# Editing an antibody Fv against a DUF4440 protein

The target was a DUF4440 domain-containing protein from Trichococcus ilyis: MILQVYRKYHEYMVEKNTLALSVLLDDAFELVHMTGYAQTKNEWLDQIDAEAMRYYSSAEKDVTVSGRNDTATITGRNLVDARINGYRNTWRLQLEMEFLKRNGIWTIIYATASAY

The starting antibody Fv was: VH: EVQLQQSGPELVQPGASVKISCKTSGYDFTKKDIHWVKQSHGKSLEWIGGIDPDDGKASYKQSFKDKATLTVDKSSSTAYMELNSLTSEDSAVYYCATNNFLYWGQGTLVTVSA VL: DILLTQSPAILSVSPGERVSFSCRASQSVLLILHWFQQRINGSPRLLIEYASVLQSGIPSRFSGSGSGTDFTLTINSVESEDIADYYCQQIFDLPATFGSGTKLEIK

Folding the sequences together gives this model.
């Protein structure tokens, strides 16, 4: 179920478990940040490993799921305690995530972050 | 109850340095950054910098990099800001604040004598 | 640095009137715009975060709106205790910046 993948994404991100996080993400995954910068999978995972992006907690506030067959979208709103660009804050972060099912396995193929 | 208690007013001569303290209580000191803000009389607020109390790393607005030095003492849950080479332009009220600027100290008036 | 321009510099209104404070950002800060009240001899007090989220303990006569570059703080019915300076702030991008402030006076 893609909701479980969404929740594991946050859990692994907070834990700095980039090996497990990499399994959830498609090889061509990109994260578009609130600034509009599109960050590649390897670039984002490297920044987590280096603590250039450090996530301390993520509290789920609202999640909507849509999709059918082998495609789906989650729009999730979380309160994320993170240090980003040197500044630690509790961010009101909305993620729109796109999922694709291949060979019975759901992976995250694209994510867009915005404020809410 | 979260509280930030700042040291008292300072009257100093040009060229001197001052060190302002910000003693925190009511929360885990290592879990929130401490920010410092300048307010000159009758003027707006200006962010000076912030410090991560867990590892002591500080960041500064470019204009304050050579003016201010931010430090912490974890054992006393206290943050410090030192201002060096004071001039009349440094006369202001200085505030400390937590993450998201939710909790503020009472301010410390620094007056550089005329 | 992101410039926040507040207008007008001074608002002078009668008790019970509705008043609005304007803040314009030099570039989009999305919703990451906060509002503070500062009474004379007081520390800044957070009223609104993320353009519209009212802080706990703040009277419901305060509200905020806007996104991107244009933001508004509104007091639905001004009370004498609202005499203060009001500042907008962005923390979308470093350095954090504040607007020049709007002084609220009661006639």
């Amino acid at each position: 179920m893609i909701l479980q993948v969404y929740r594991k994404y946050h859990e692994y991100m907070v834990e700095k478990n980039t090996l497990a996080l990499s399994v959830l993400l498609d090889d061509a995954f990109e994260l578009v940040h609130m600034t509009g910068y599109a960050q590649t999978k390897n670039e984002w995972l490297d920044q987590i490993d280096a603590e250039a992006m450090r996530y301390y907690s993520s509290a789920e506030k609202d999640v909507t799921v849509s999709g059918r067959n082998d495609t789906a979208t989650i729009t999730g709103r979380n309160l994320v305690d993170a240090r980003i660009n040197g500044y630690r804050n509790t961010w009101r972060l909305q993620l729109e995530m796109e999922f694709l099912k291949r060979n019975g396995i759901w992976t995250i193929i694209y994510a867009t972050a915005s404020a809410y | 109850e979260v509280q930030l208690q700042q040291s008292g007013p300072e009257l100093v001569q040009p060229g001197a340095s001052v060190k302002i303290s910000c003693k925190t209580s009511g929360y885990d000191f290592t879990k929130k950054d401490i920010h410092w803000v300048k307010q000159s009389h009758g003027k707006s607020l200006e962010w000076i910098g912030g410090i991560d109390p867990d590892d002591g790393k500080a960041s500064y607005k470019q204009s304050f990099k050579d003016k201010a030095t931010l430090t912490v003492d974890k054992s006393s849950s206290t943050a410090y800001m030192e201002l060096n080479s004071l001039t009349s332009e440094d006369s202001a009220v200085y505030y400390c604040a937590t993450n998201n600027f939710l909790y503020w100290g009472q301010g410390t008036l620094v007056t550089v004598s005329a | 640095d992101i410039l926040l321009t507040q207008s007008p510099a001074i608002l002078s209104v009668s008790p019970g009137e509705r008043v609005s404070f304007s803040c314009r950002a030099s570039q989009s800060v999305l919703l990451i715009l906060h509002w503070f009240q500062q009474r004379i001899n007081g520390s800044p007090r957070l009223l609104i975060e993320y353009a519209s989220v009212l802080q706990s303990g703040i009277p419901s006569r305060f509200s905020g709106s806007g996104s991107g570059t244009d933001f508004t703080l509104t007091i639905n019915s001004v009370e004498s205790e609202d005499i203060a300076d009001y500042y907008c702030q962005q923390i979308f991008d470093l350095p954090a910046t504040f607007g020049s402030g709007t002084k609220l006076e009661i006639k």

The site centred on target strand residues Arg83 and Tyr87 through Arg92, with Met34, Thr35, Ala115 and Tyr116 also in contact. It offered positive charges, aromatic rings and accessible backbone. Numbering runs sequentially along each chain, not by an antibody convention. All structures and binding changes here were computed, not observed.

## Heavy-chain D52N

Asp52, in CDR-H2, lay against target Arg83 and formed a salt bridge with it. When D52N was introduced into the starting design, predicted binding weakened. The variant could not be placed reliably. Asparagine keeps the shape but drops the charge, suggesting that the ion pair mattered.

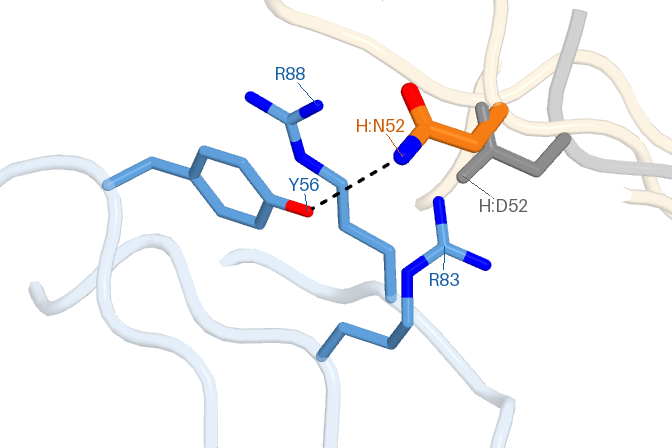
Heavy-chain D52N with target Tyr56, Arg83 and Arg88, showing the old side chain in gray, the new in orange and target residues in blue. Throughout, dashed lines are the polar contacts of just the one model drawn; the text follows the consensus of the predictions, so the two can differ.

## Light-chain I32L

Ile32, in CDR-L1, rested against target Met34 and Trp91. For predicted binding, I32L was harmful, and the binding geometry became uncertain. These isomers differ in branching, so the hydrophobic patch may have required a particular shape.

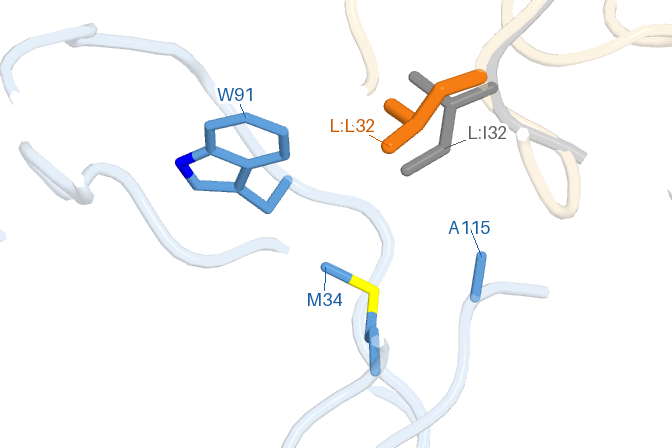
Light-chain I32L, laid onto the earlier design's pose, with target Met34, Trp91 and Ala115.

## Heavy-chain N99K

Asn99, in CDR-H3, only grazed target Arg88. Scoring placed N99K below the running best, with no dependable pose. A longer side chain may have lacked room, and its positive charge would be poorly matched to arginine.

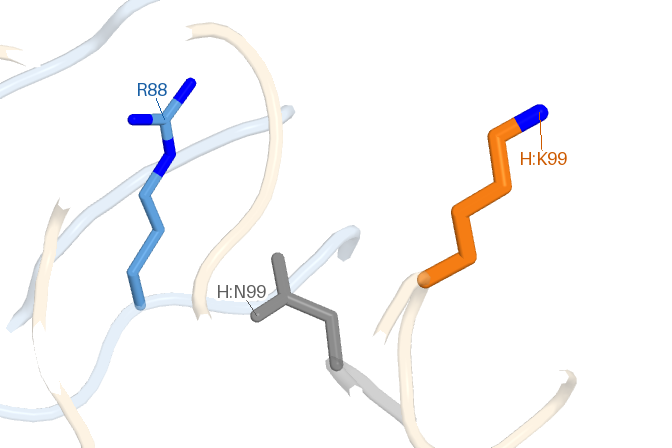
Heavy-chain N99K with target Arg88.

## Heavy-chain K32Y

Lys32, in CDR-H1, had no consistent contact with the target. With K32Y introduced, modelled binding weakened and the pose was unresolved. The contacts did not explain why.

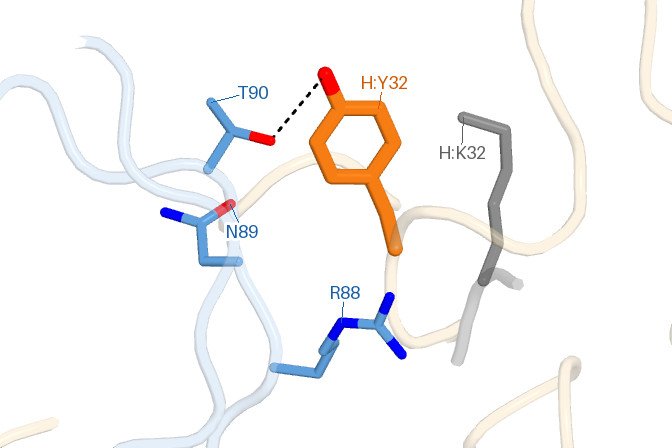
Heavy-chain K32Y with target Arg88, Asn89 and Thr90.

## Heavy-chain N100R

Asn100, in CDR-H3, brushed target Asn89. N100R was detrimental to predicted binding and gave no trustworthy complex. Arginine may have been too large so close to the target strand.

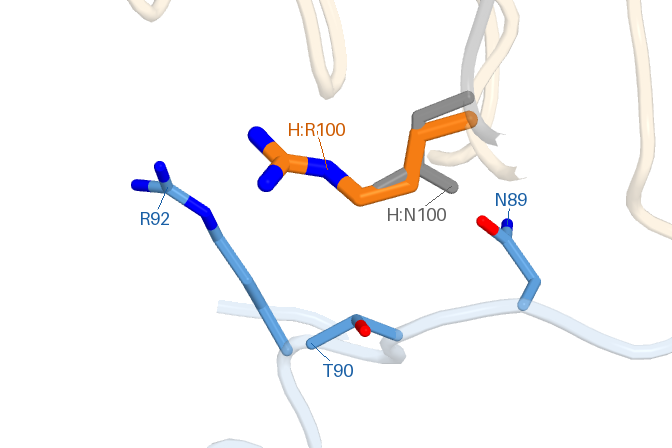
Heavy-chain N100R with target Asn89, Thr90 and Arg92.

## Heavy-chain N99R and light-chain L94G

Heavy-chain Asn99 skimmed target Arg88, while light-chain Leu94, in CDR-L3, leaned on target Tyr87. Scoring put N99R with L94G below the running best, without a settled pose. Added bulk and charge near Arg88, lost cover for Tyr87, or both could have been responsible.

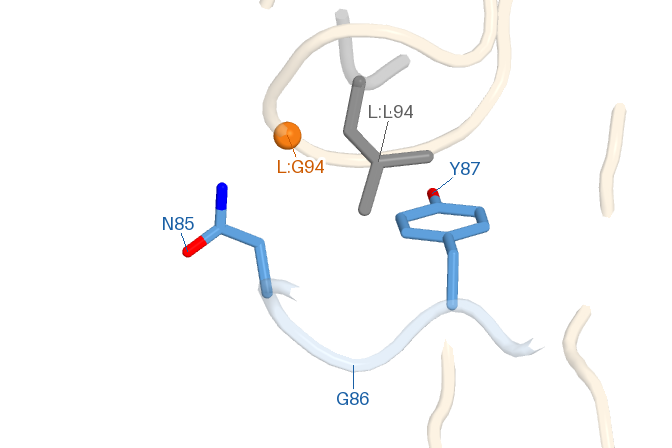
Light-chain L94G with target Asn85, Gly86 and Tyr87.

## Heavy-chain D52Q and light-chain L94F

Heavy-chain Asp52 paired with target Arg83, and light-chain Leu94 touched target Tyr87. When D52Q and L94F were introduced together, computed binding weakened and placement was uncertain. Losing the charge, as in D52N, was a plausible cause, but the phenylalanine's effect could not be separated.

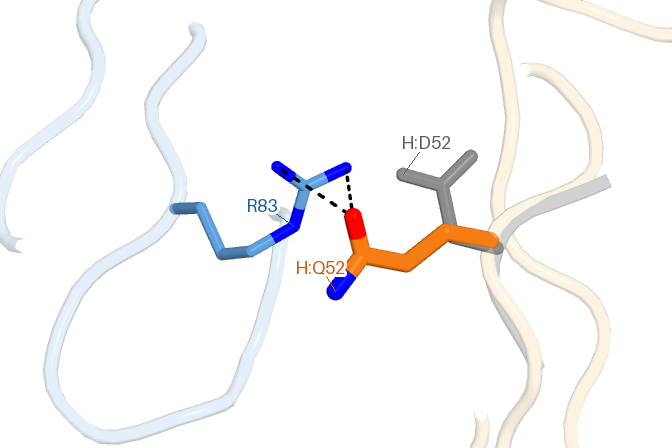
Heavy-chain D52Q with target Arg83.

## Heavy-chain N100Y

Asn100 lay at the edge of contact with target Asn89. For predicted binding, N100Y was unfavorable, and no clear pose emerged. Both arginine and tyrosine had now fared worse here, pointing more toward limited space than toward charge.

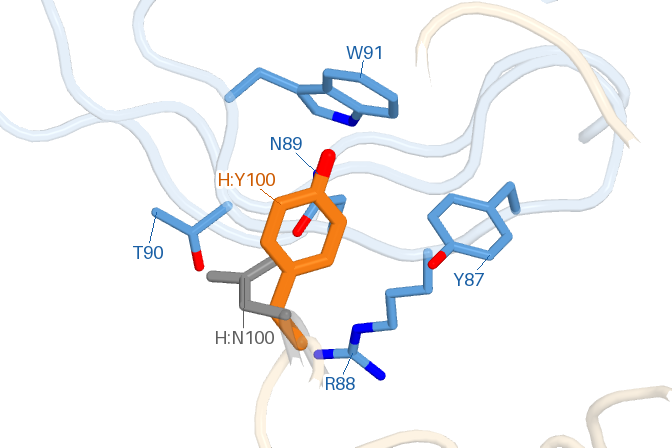
Heavy-chain N100Y, laid onto the earlier design's pose, with target Tyr87 through Trp91.

## Heavy-chain N99W and light-chain L94Y

Heavy-chain Asn99 lightly touched target Arg88, and light-chain Leu94 met target Tyr87. Scoring ranked N99W with L94Y beneath the running best, and the complex was poorly defined. Either ring might have crowded the strand.

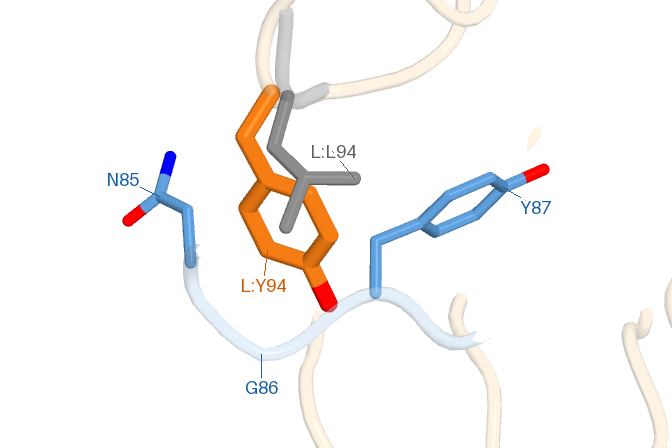
Light-chain L94Y with target Asn85, Gly86 and Tyr87.

## Light-chain L94G

This variant changed only Leu94, which sat against target Tyr87. With L94G introduced, predicted binding fell, again without a reliable pose. Glycine removes the side chain and loosens the backbone. Taken with the paired aromatic edits, this suggested that a medium-sized aliphatic residue suited the position.

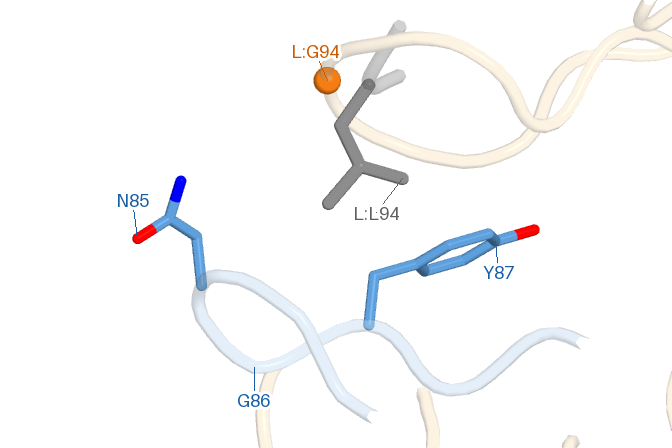
Light-chain L94G with target Asn85, Gly86 and Tyr87.

## Light-chain A96L

Ala96, in CDR-L3, made no lasting target contact. For predicted binding, A96L was strongly beneficial, and the variant became the running best. Leu96 reached target Tyr87, and the backbone of heavy-chain Asn99 gained a hydrogen bond to that same residue. Leucine probably filled space that alanine had left empty beside the ring.

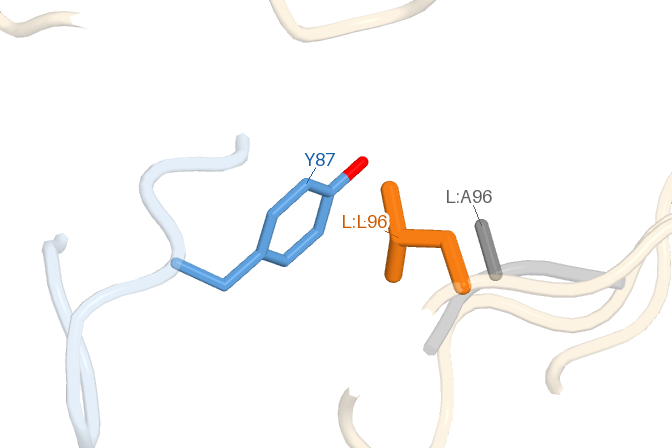
Light-chain A96L with target Tyr87.

## Heavy-chain K31D

Lys31, in CDR-H1, hydrogen-bonded through its backbone to target Arg88. Scoring placed K31D above the running best, and it was carried forward with light-chain A96L. Asp31 kept the same bond and formed no salt bridge. The gain may have reflected longer-range electrostatics, with a negative charge replacing a positive one near an arginine.

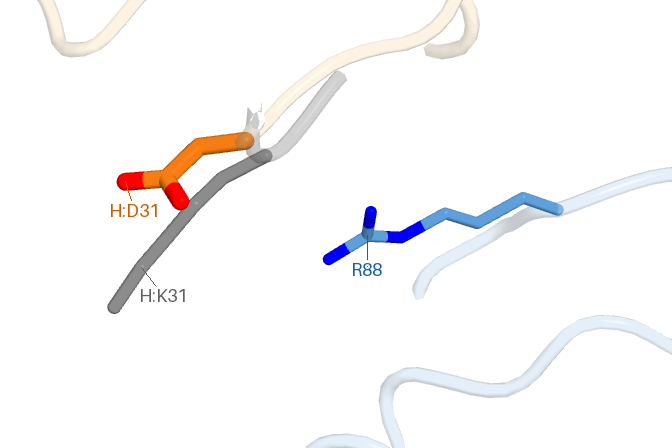
Heavy-chain K31D with target Arg88.

## Light-chain Y50R

Tyr50, in CDR-L2, hydrogen-bonded to target Asn89 and the backbone of Thr90 and Arg92, and also lay against Arg92. When Y50R was introduced, predicted binding weakened sharply and no credible pose remained. Arginine probably could not replace the rigid ring and well-placed hydroxyl, and it would face a like charge at Arg92.

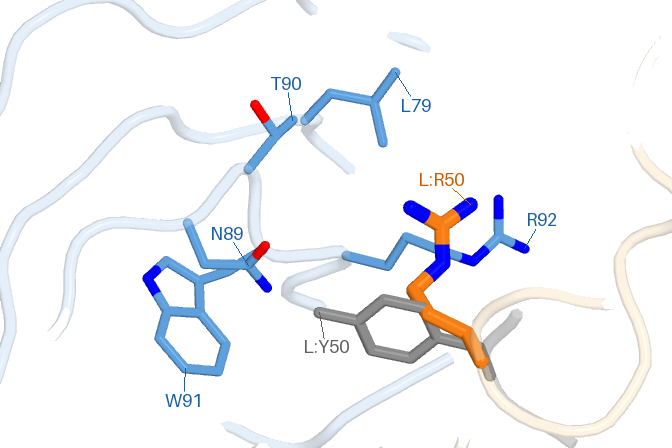
Light-chain Y50R, laid onto the earlier design's pose, with target Leu79 and Asn89 through Arg92.

## Light-chain L30F and L31H

In CDR-L1, Leu30 touched target Met34, and Leu31 covered target Ala115 and Tyr116. For modelled binding, L30F with L31H was harmful. Phe30 reached both Met34 and Thr35, but His31 held no stable contact. Light-chain Tyr50 lost its bond to the target Arg92 backbone, and light-chain Leu94 moved from target Tyr87 to Gly86. These losses apparently outweighed the added contacts, though neither edit was tested alone.

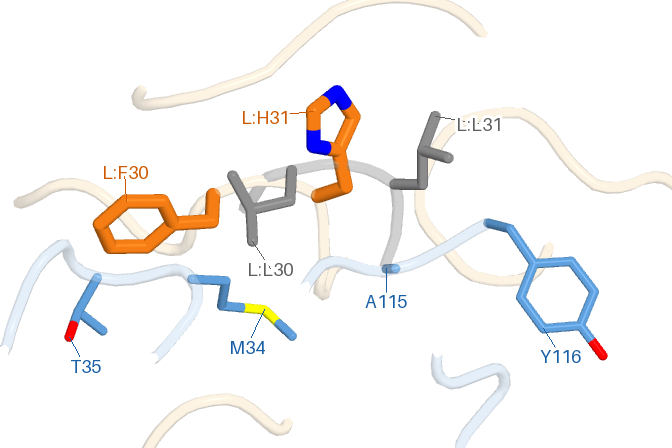
Light-chain L30F and L31H with target Met34, Thr35, Ala115 and Tyr116.

## Heavy-chain D33N

Asp33, in CDR-H1, formed a salt bridge with target Arg83. Scoring put D33N below the running best. Asn33 instead rested on target Arg88, which gained a backbone hydrogen bond from heavy-chain Thr30 and a salt bridge from heavy-chain Asp52. Asp52 also bonded to target Tyr56 but lost its packing against Arg83, while heavy-chain Asn99 lost its hydrogen bonds to target Tyr87 and Arg88. The rearranged network seemed a poor exchange for the original.

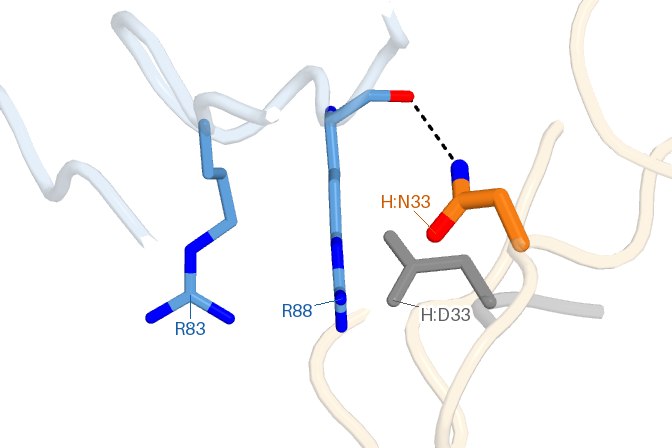
Heavy-chain D33N with target Arg83 and Arg88.

## Light-chain I91G and F92L

In CDR-L3, Ile91 contacted target Tyr87, and Phe92 contacted target Thr35. When I91G and F92L were introduced, predicted binding improved greatly, and both joined the running best. The Gly91 backbone hydrogen-bonded to target Tyr87 and Asn89, while Leu92 only brushed target Met34, Tyr87 and Trp91.

The gain came despite losses: heavy-chain His35 no longer touched Tyr87, heavy-chain Asn99 lost its backbone bond to it, and light-chain Tyr50 lost its bond to Asn89. Smaller side chains may have let the loop's backbone approach the target, but the credit belonged to the pair.

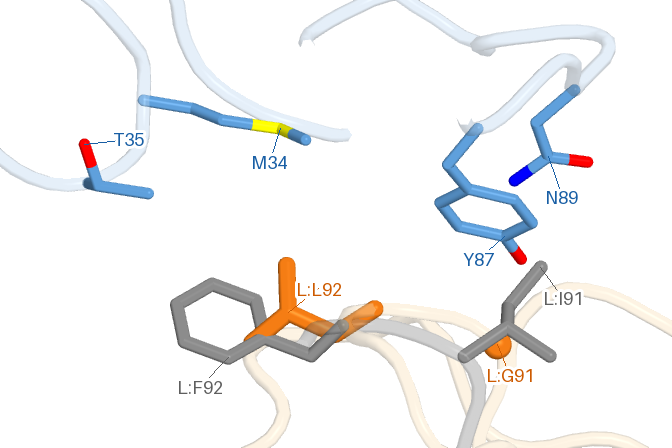
Light-chain I91G and F92L with target Met34, Thr35, Tyr87 and Asn89.

## Heavy-chain D33M and N99W

Asp33 now paired with target Arg83 and lay against Arg88, whose backbone hydrogen-bonded to Asn99. For predicted binding, D33M with N99W was harmful. Met33 touched target Tyr87 and Arg88, while Trp99 found no regular partner. Heavy-chain Lys32 gained a hydrogen bond to target Thr90, and heavy-chain Asp52 again engaged target Tyr56 and Arg88. As with D33N, new contacts apparently failed to offset the lost polar pairings, although either edit could have contributed.

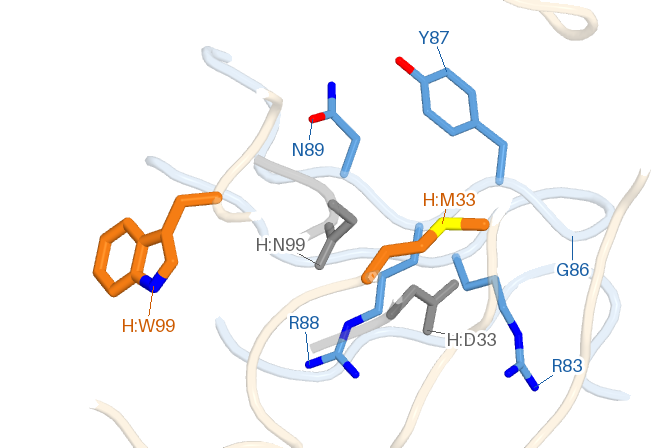
Heavy-chain D33M and N99W with target Arg83 and Gly86 through Asn89.

## What this target wanted

The best design carried heavy-chain K31D and light-chain I91G, F92L and A96L. It had a confidently modelled interface and was predicted to bind far better than the start.

Its sequence was: VH: EVQLQQSGPELVQPGASVKISCKTSGYDFTDKDIHWVKQSHGKSLEWIGGIDPDDGKASYKQSFKDKATLTVDKSSSTAYMELNSLTSEDSAVYYCATNNFLYWGQGTLVTVSA VL: DILLTQSPAILSVSPGERVSFSCRASQSVLLILHWFQQRINGSPRLLIEYASVLQSGIPSRFSGSGSGTDFTLTINSVESEDIADYYCQQGLDLPLTFGSGTKLEIK

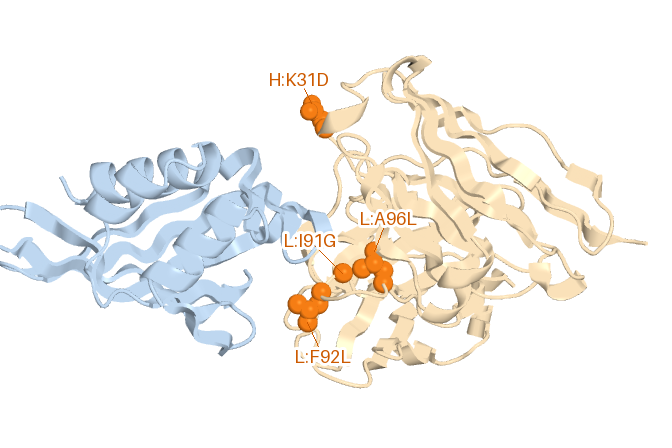
The final complex, with the target in pale blue, the binder in pale orange and side chains differing from the start as orange spheres.

On the heavy chain, the predictions favored acidic residues facing the target's arginines: Asp33 and Asp52 for Arg83, and Asp31 near Arg88. They also favored small, polar asparagines at positions 99 and 100, beside the target strand.

On the light chain, they favored Leu94 and Leu96 against target Tyr87, with Gly91, accompanied by Leu92, offering its backbone to Tyr87 and Asn89. Aliphatic Leu30, Leu31 and Ile32 covered target Met34, Trp91, Ala115 and Tyr116, while Tyr50 supplied a ring against target Arg92 and hydrogen bonds to the strand's backbone.

The predictions argued against neutralizing the partners of Arg83, putting large or basic residues at heavy-chain positions 99 and 100, stripping light-chain Leu94, or trading light-chain Tyr50 for arginine. Added bulk was favored where it appeared to fill a gap beside Tyr87, while even a change of branching at light-chain Ile32 was disfavored.